An exposed β-sheet poses an awkward chemical problem: a binder must cover its nonpolar side chains while accommodating the polar groups interspersed among them. The target here, a DUF4440 domain-containing protein from Flavobacteriales, presented such a surface, bordered by loops, to two helices of a 74-residue minibinder. All structures and binding effects described here were computed, and none was measured.

The target sequence was: MQKPTMQVWTDAWKKADPEVFKNVYAENGLIFPPNKPVVVGKENILDFMKGGLGKVDVFFEADSLELSENLAFEYGVFKDVEAESGKVMGEGKYSVTWILENSVWKILCHSWEMPVKL

The starting binder sequence was: MSKEGALKRIEAIDKAKEYVHGKYEKGNKELIAAFDEVFDSQNEELMKELFPGPSKKAIGMKEQINKVRAAAKQ

A model of the two together, with the target as the first chain:
Amino acid sequence: MQKPTMQVWTDAWKKADPEVFKNVYAENGLIFPPNKPVVVGKENILDFMKGGLGKVDVFFEADSLELSENLAFEYGVFKDVEAESGKVMGEGKYSVTWILENSVWKILCHSWEMPVKL
Amino acid sequence: MSKEGALKRIEAIDKAKEYVHGKYEKGNKELIAAFDEVFDSQNEELMKELFPGPSKKAIGMKEQINKVRAAAKQ
Repeated sequence: MQKPTMQVWTDAWKKADPEVFKNVYAENGLIFPPNKPVVVGKENILDFMKGGLGKVDVFFEADSLELSENLAFEYGVFKDVEAESGKVMGEGKYSVTWILENSVWKILCHSWEMPVKL
Repeated sequence: MSKEGALKRIEAIDKAKEYVHGKYEKGNKELIAAFDEVFDSQNEELMKELFPGPSKKAIGMKEQINKVRAAAKQ
């Protein structure tokens, strides 16, 4: 059984194809943006994110992945990187709940935060 | 975020927990505990935004949520 990986999200984001990107999420997927209301459903998630698709690269490093045959919980850190310069434009922490939906790992819940500027 | 936004996030978290517990609980006890802990912590932080000031303990949190839900329906 293949394990879920946020590389799928990174690749879909860089490709910037709306249909490919939204299908990283489950039908009833949820995102929890910092200090904003929840966004419910993969179509609404696309609408929320489509203006930023591919504008920067986003890389994830998992600190933990707990995995079963049909459920996974993952958390770690992420970086937004400007592709041409390699400049880190932002960074923070994330968590993702993965479910196996029609034999494909999909994101059910995706939550992230950015540190307060010191 | 607004009180309405915080309430909607709490409601979405509760629905996600219900969905995961209802469909994915078999064989996943430890994973669901980790999932619950993360989202229970988020609900606790949202409750602090809704009711700023000295913390109320777990018994009071359910009562405070119910008061906010009742006010939001007016």

Each variant carried one swap in the binder and was compared with the current lead, initially the starting design.

The first variant, p.Glu30Lys, reversed the charge of a helix 2 residue that had no steady contact with the target. Predicted binding was essentially unchanged, and the swap was not kept. Lys30 found no lasting partner either, which probably explained the indifference. Elsewhere, binder Leu31 and Phe35 gained contact with target Phe73, while binder Phe39 lost target Cys109.

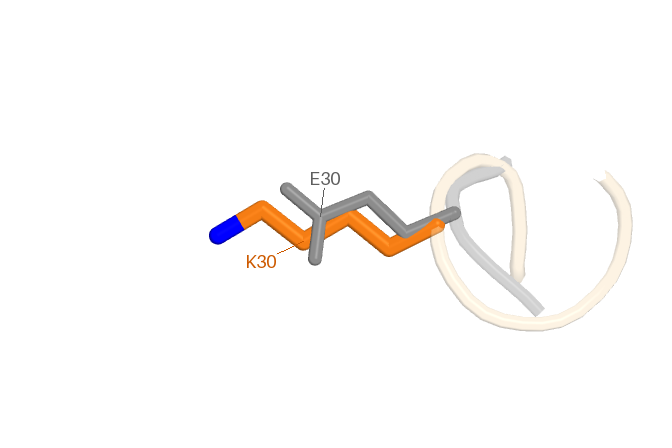
The p.Glu30Lys site, with the old side chain gray and the new one orange; target residues, blue in close-ups, are too distant to appear here. Throughout, dashed lines are the polar contacts of just the one model drawn; a bond that most other predictions lack is treated as absent in the text.

In the binder loop between the helices, p.Asn28Ala removed an amide that hydrogen-bonded to target Ser68 and Asn70 and rested against Leu71. The modelled interaction got weaker. The variant could not be placed reliably, plausibly because a methyl group cannot replace those hydrogen bonds.

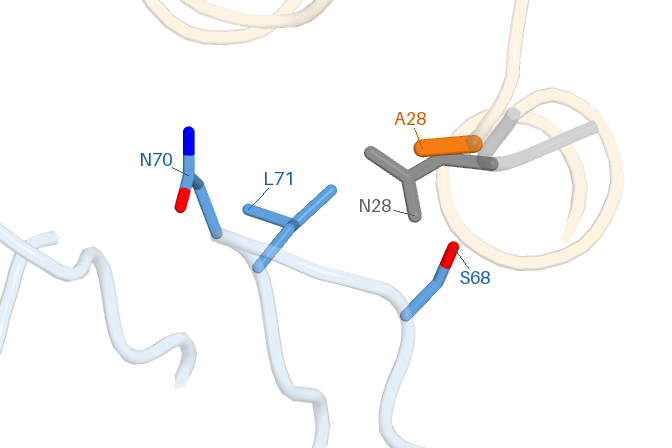
The p.Asn28Ala swap beside target Ser68, Asn70 and Leu71.

On helix 1, p.Ala16Leu enlarged a residue that only grazed target Leu30 and Cys109. This variant was predicted to bind better and became the current lead. Leu16 packed against target Leu30, Leu108 and Cys109, suggesting that it filled nonpolar space beyond alanine's reach. Binder Leu31 and Phe35 also picked up target Phe73.

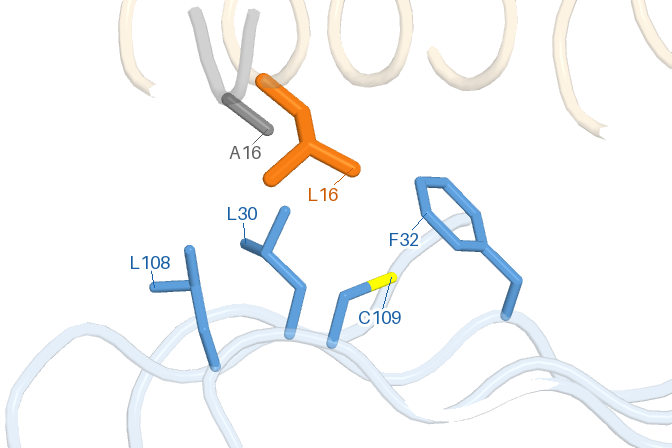
The p.Ala16Leu swap with target Leu30, Phe32, Leu108 and Cys109.

The swap p.Leu31Asn put an amide on helix 2, where leucine had lain against target Glu66, Leu67, Leu71, Ala72 and Phe73. The predicted effect was strongly negative, and no reliable binding mode emerged. Asparagine, though similar in size, was probably too polar for this largely hydrophobic patch.

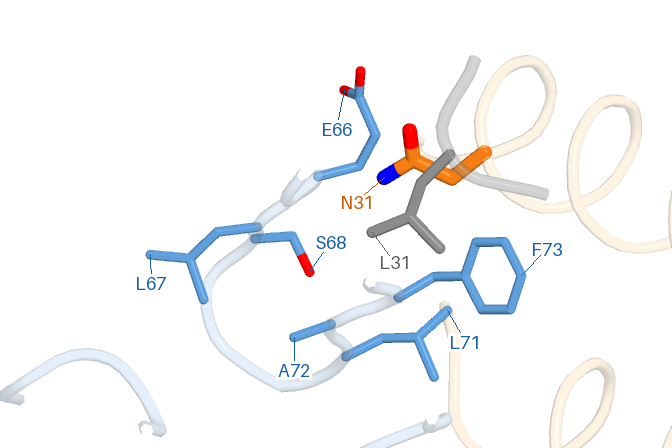
The p.Leu31Asn variant laid onto the earlier pose, near target Leu67, Leu71 and Phe73.

At the same position, p.Leu31Glu offered that patch a carboxylate. It was predicted to destabilize the complex severely, leaving the binder's placement uncertain. Repulsion from target Glu66 may have contributed, but the simplest reading of both swaps was that the position needed a nonpolar side chain.

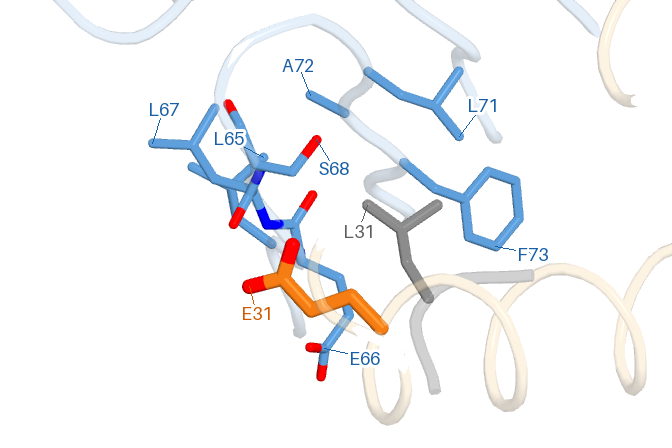
The p.Leu31Glu variant laid onto the earlier pose, near target Glu66, Leu71 and Phe73.

At the binder's N-terminus, p.Met1Ser shortened a side chain that leaned on target Asn35. The variant was predicted to bind worse. Ser1 made no persistent contact, and binder Phe39 lost its packing against target Phe32. Methionine's length apparently let it reach the target loop.

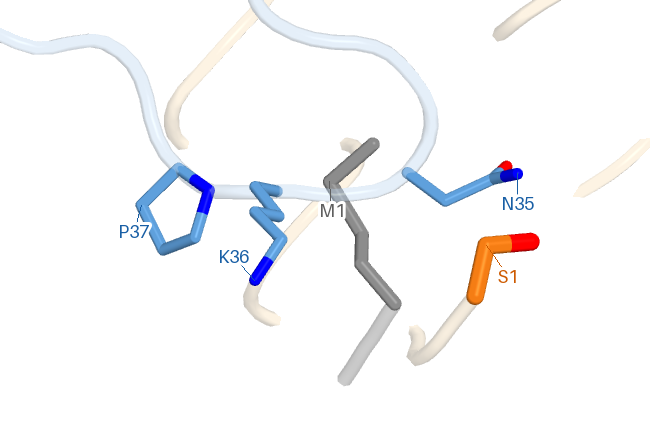
The p.Met1Ser swap beside target Asn35, Lys36 and Pro37.

With p.Arg9Val, helix 1 exchanged an arginine that lay against target Phe32 and hydrogen-bonded to the backbone of Phe32 and Pro33. The modelled interaction became much weaker, with no dependable pose. Valine is short and has no side-chain donor for backbone carbonyls, so it probably could not take over arginine's role.

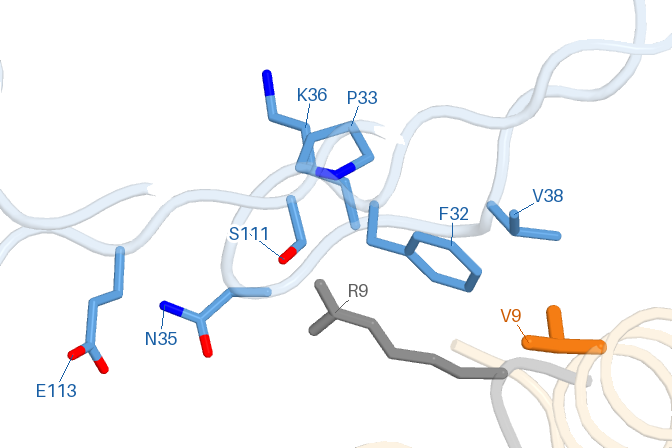
The p.Arg9Val swap with target Phe32, Pro33, Lys36 and their neighbours.

The variant p.Leu16Met revisited the leucine that contacted target Leu30, Leu108 and Cys109. Its predicted effect was neutral, so Leu16 stayed. Met16 reached the same residues, implying that either nonpolar side chain could fill the space, although some contacts elsewhere lapsed, including that of binder Phe35 with target Phe73.

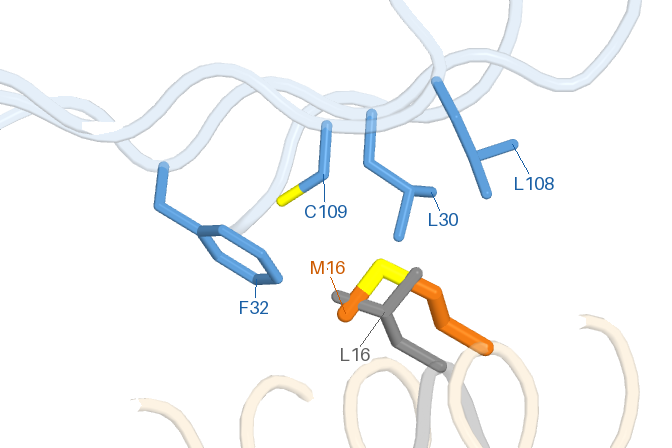
The p.Leu16Met swap with target Leu30, Phe32, Leu108 and Cys109.

Further along helix 1, p.Tyr19His altered the ring resting on target Leu108. This swap was expected to hurt considerably, and the binder had no well-defined position. A smaller, more polar ring likely covered the leucine less effectively.

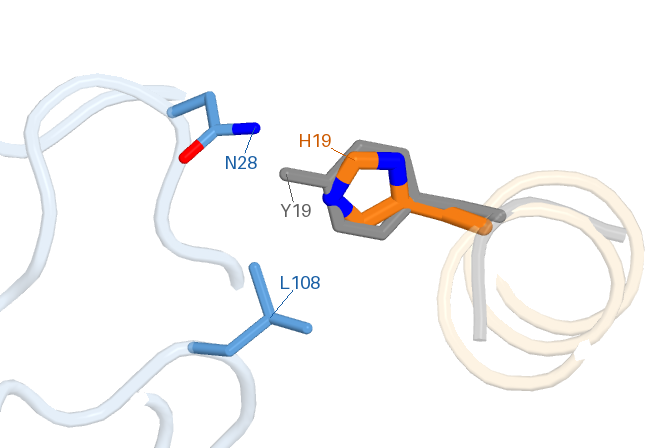
The p.Tyr19His variant laid onto the earlier pose, beside target Asn28 and Leu108.

On helix 2, p.Ala34Ser added a hydroxyl to a residue that just brushed target Phe73. The variant was predicted to bind far worse and gave no trustworthy pose. So light a contact did not explain so large an effect, though serine's polarity or lower helix propensity may have mattered.

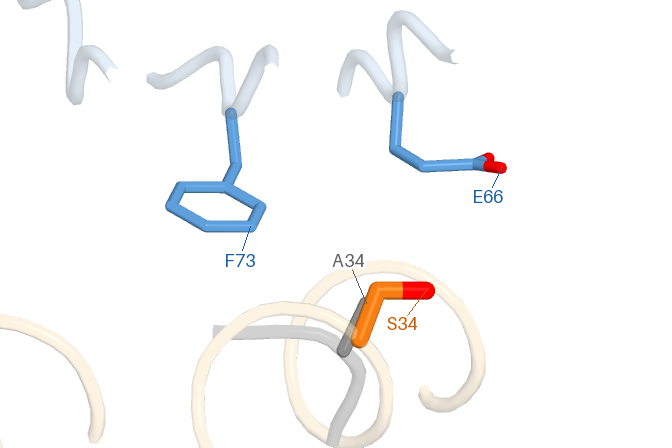
The p.Ala34Ser swap near target Glu66 and Phe73.

The swap p.Tyr19Ser removed the ring over target Leu108 altogether. The predicted effect was negative, and the placement was unresolved. Both replacements of Tyr19 pointed to a need for its broad aromatic surface, but the contacts did not reveal why serine cost less than histidine.

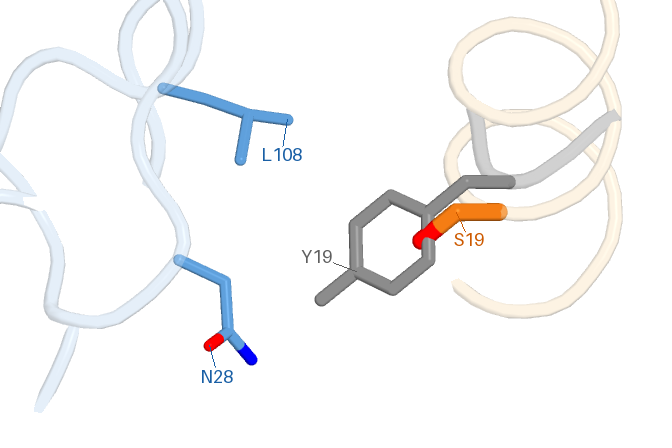
The p.Tyr19Ser swap beside target Asn28 and Leu108.

At the adjacent position, p.Val20Lys replaced a valine in marginal contact with target Leu71 and Leu108. It was predicted to destabilize the complex greatly, and no credible arrangement was found. A charged amine between these leucines would presumably lose hydration without gaining a partner.

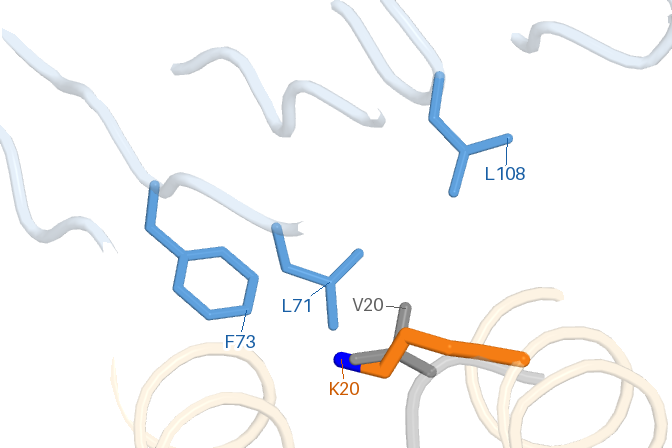
The p.Val20Lys swap with target Leu71, Phe73 and Leu108.

In p.Gln42Met, a helix 2 glutamine that hydrogen-bonded to target Ser111 gave way to a thioether of similar length. The modelled interaction got far weaker, and its geometry became uncertain. The amide's hydrogen bond thus seemed to matter more than its bulk.

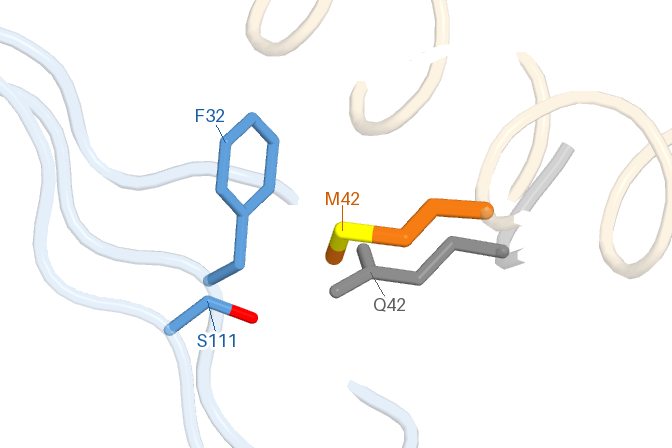
The p.Gln42Met variant laid onto the earlier pose, near target Phe32 and Ser111.

The variant p.Ala34Phe placed a large ring where alanine had lightly touched target Phe73. It was expected to hurt badly and yielded no secure pose. Crowding was a plausible cause; taken with the serine result, this suggested a position suited to something both small and nonpolar.

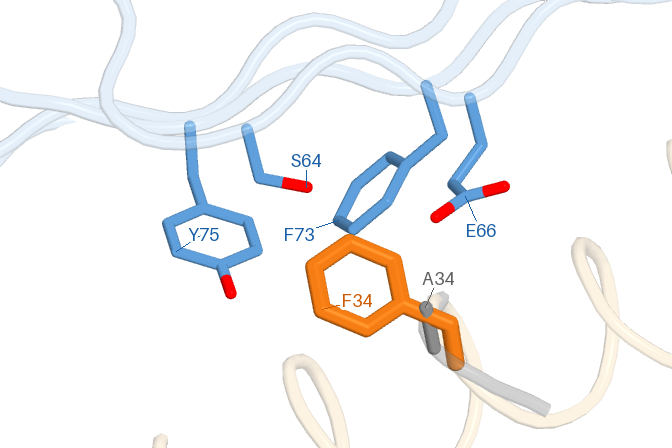
The p.Ala34Phe variant laid onto the earlier pose, near target Glu66, Phe73 and Tyr75.

The swap p.Glu30Lys then recurred in the Leu16 background, where Glu30 still lacked a steady target partner. Here it was predicted to stabilize the complex, and the variant became the current lead. Lys30 packed against target Glu66 and formed a salt bridge with it, although hydrogen bonds from binder Arg9 to the target Phe32 backbone and from binder Asn28 to target Asn70 were lost. Charge complementarity was the likely benefit, but why the bridge appeared only in this background remained unclear.

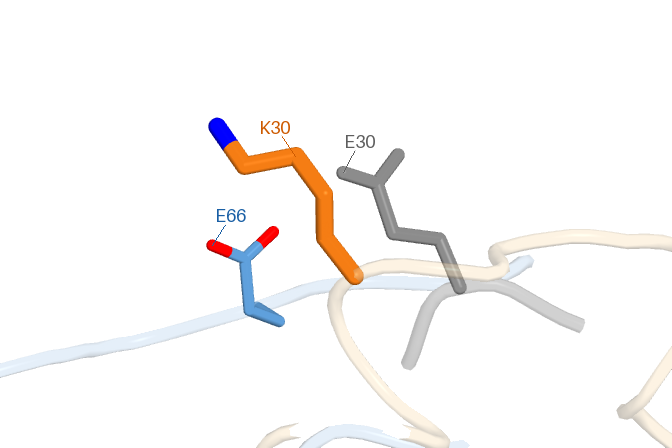
The p.Glu30Lys swap beside target Glu66.

On helix 1, p.Tyr24Glu substituted a carboxylate for a ring lying against target Leu71. The predicted effect was strongly positive, and the swap was carried forward. Glu24 kept the Leu71 contact and added a hydrogen bond to target Ser68, so it probably suited this boundary between nonpolar strand and polar loop. Binder Phe39 also gained target Ser111, while binder Lys30 lost its salt bridge and binder Leu31 lost target Leu67.

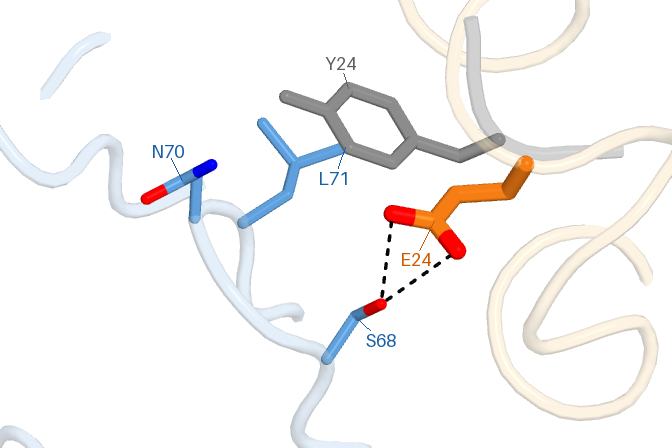
The p.Tyr24Glu swap with target Ser68, Asn70 and Leu71.

The best design overall was therefore p.Ala16Leu/p.Tyr24Glu/p.Glu30Lys, which had a confidently modelled interface and was predicted to bind far better than the start.

Its sequence was: MSKEGALKRIEAIDKLKEYVHGKEEKGNKKLIAAFDEVFDSQNEELMKELFPGPSKKAIGMKEQINKVRAAAKQ

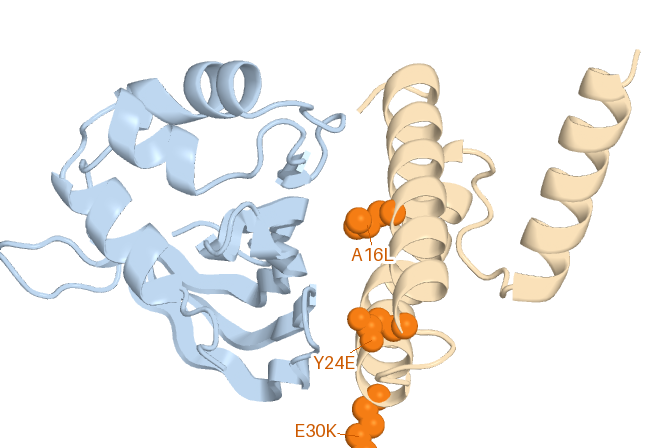
The whole final complex, with the target pale blue, the binder pale orange and the side chains that differ from the start as orange spheres.

Taken together, the predictions favored a nonpolar core with specific polar contacts around it. The core called for leucine or methionine at binder position 16 against target Leu108 and Cys109, tyrosine at 19 over target Leu108, and leucine at 31 against target Leu71 and Phe73. Binder Ile13, Phe35, Val38 and Phe39 added packing around target Phe32 and Phe73 but were never varied.

Around that core, the predictions favored binder Arg9 for the target's loop backbone, Glu24 for target Ser68, Gln42 for target Ser111 and a hydrogen-bonding Asn28, along with the long side chain of Met1. Binder Lys30 near target Glu66 was expected to help only in some contexts. The changes to avoid were polar or charged replacements at binder positions 19, 20 and 31, added polarity or bulk at Ala34, a shortened side chain at position 1, and the loss of hydrogen-bonding groups at 9, 28 and 42.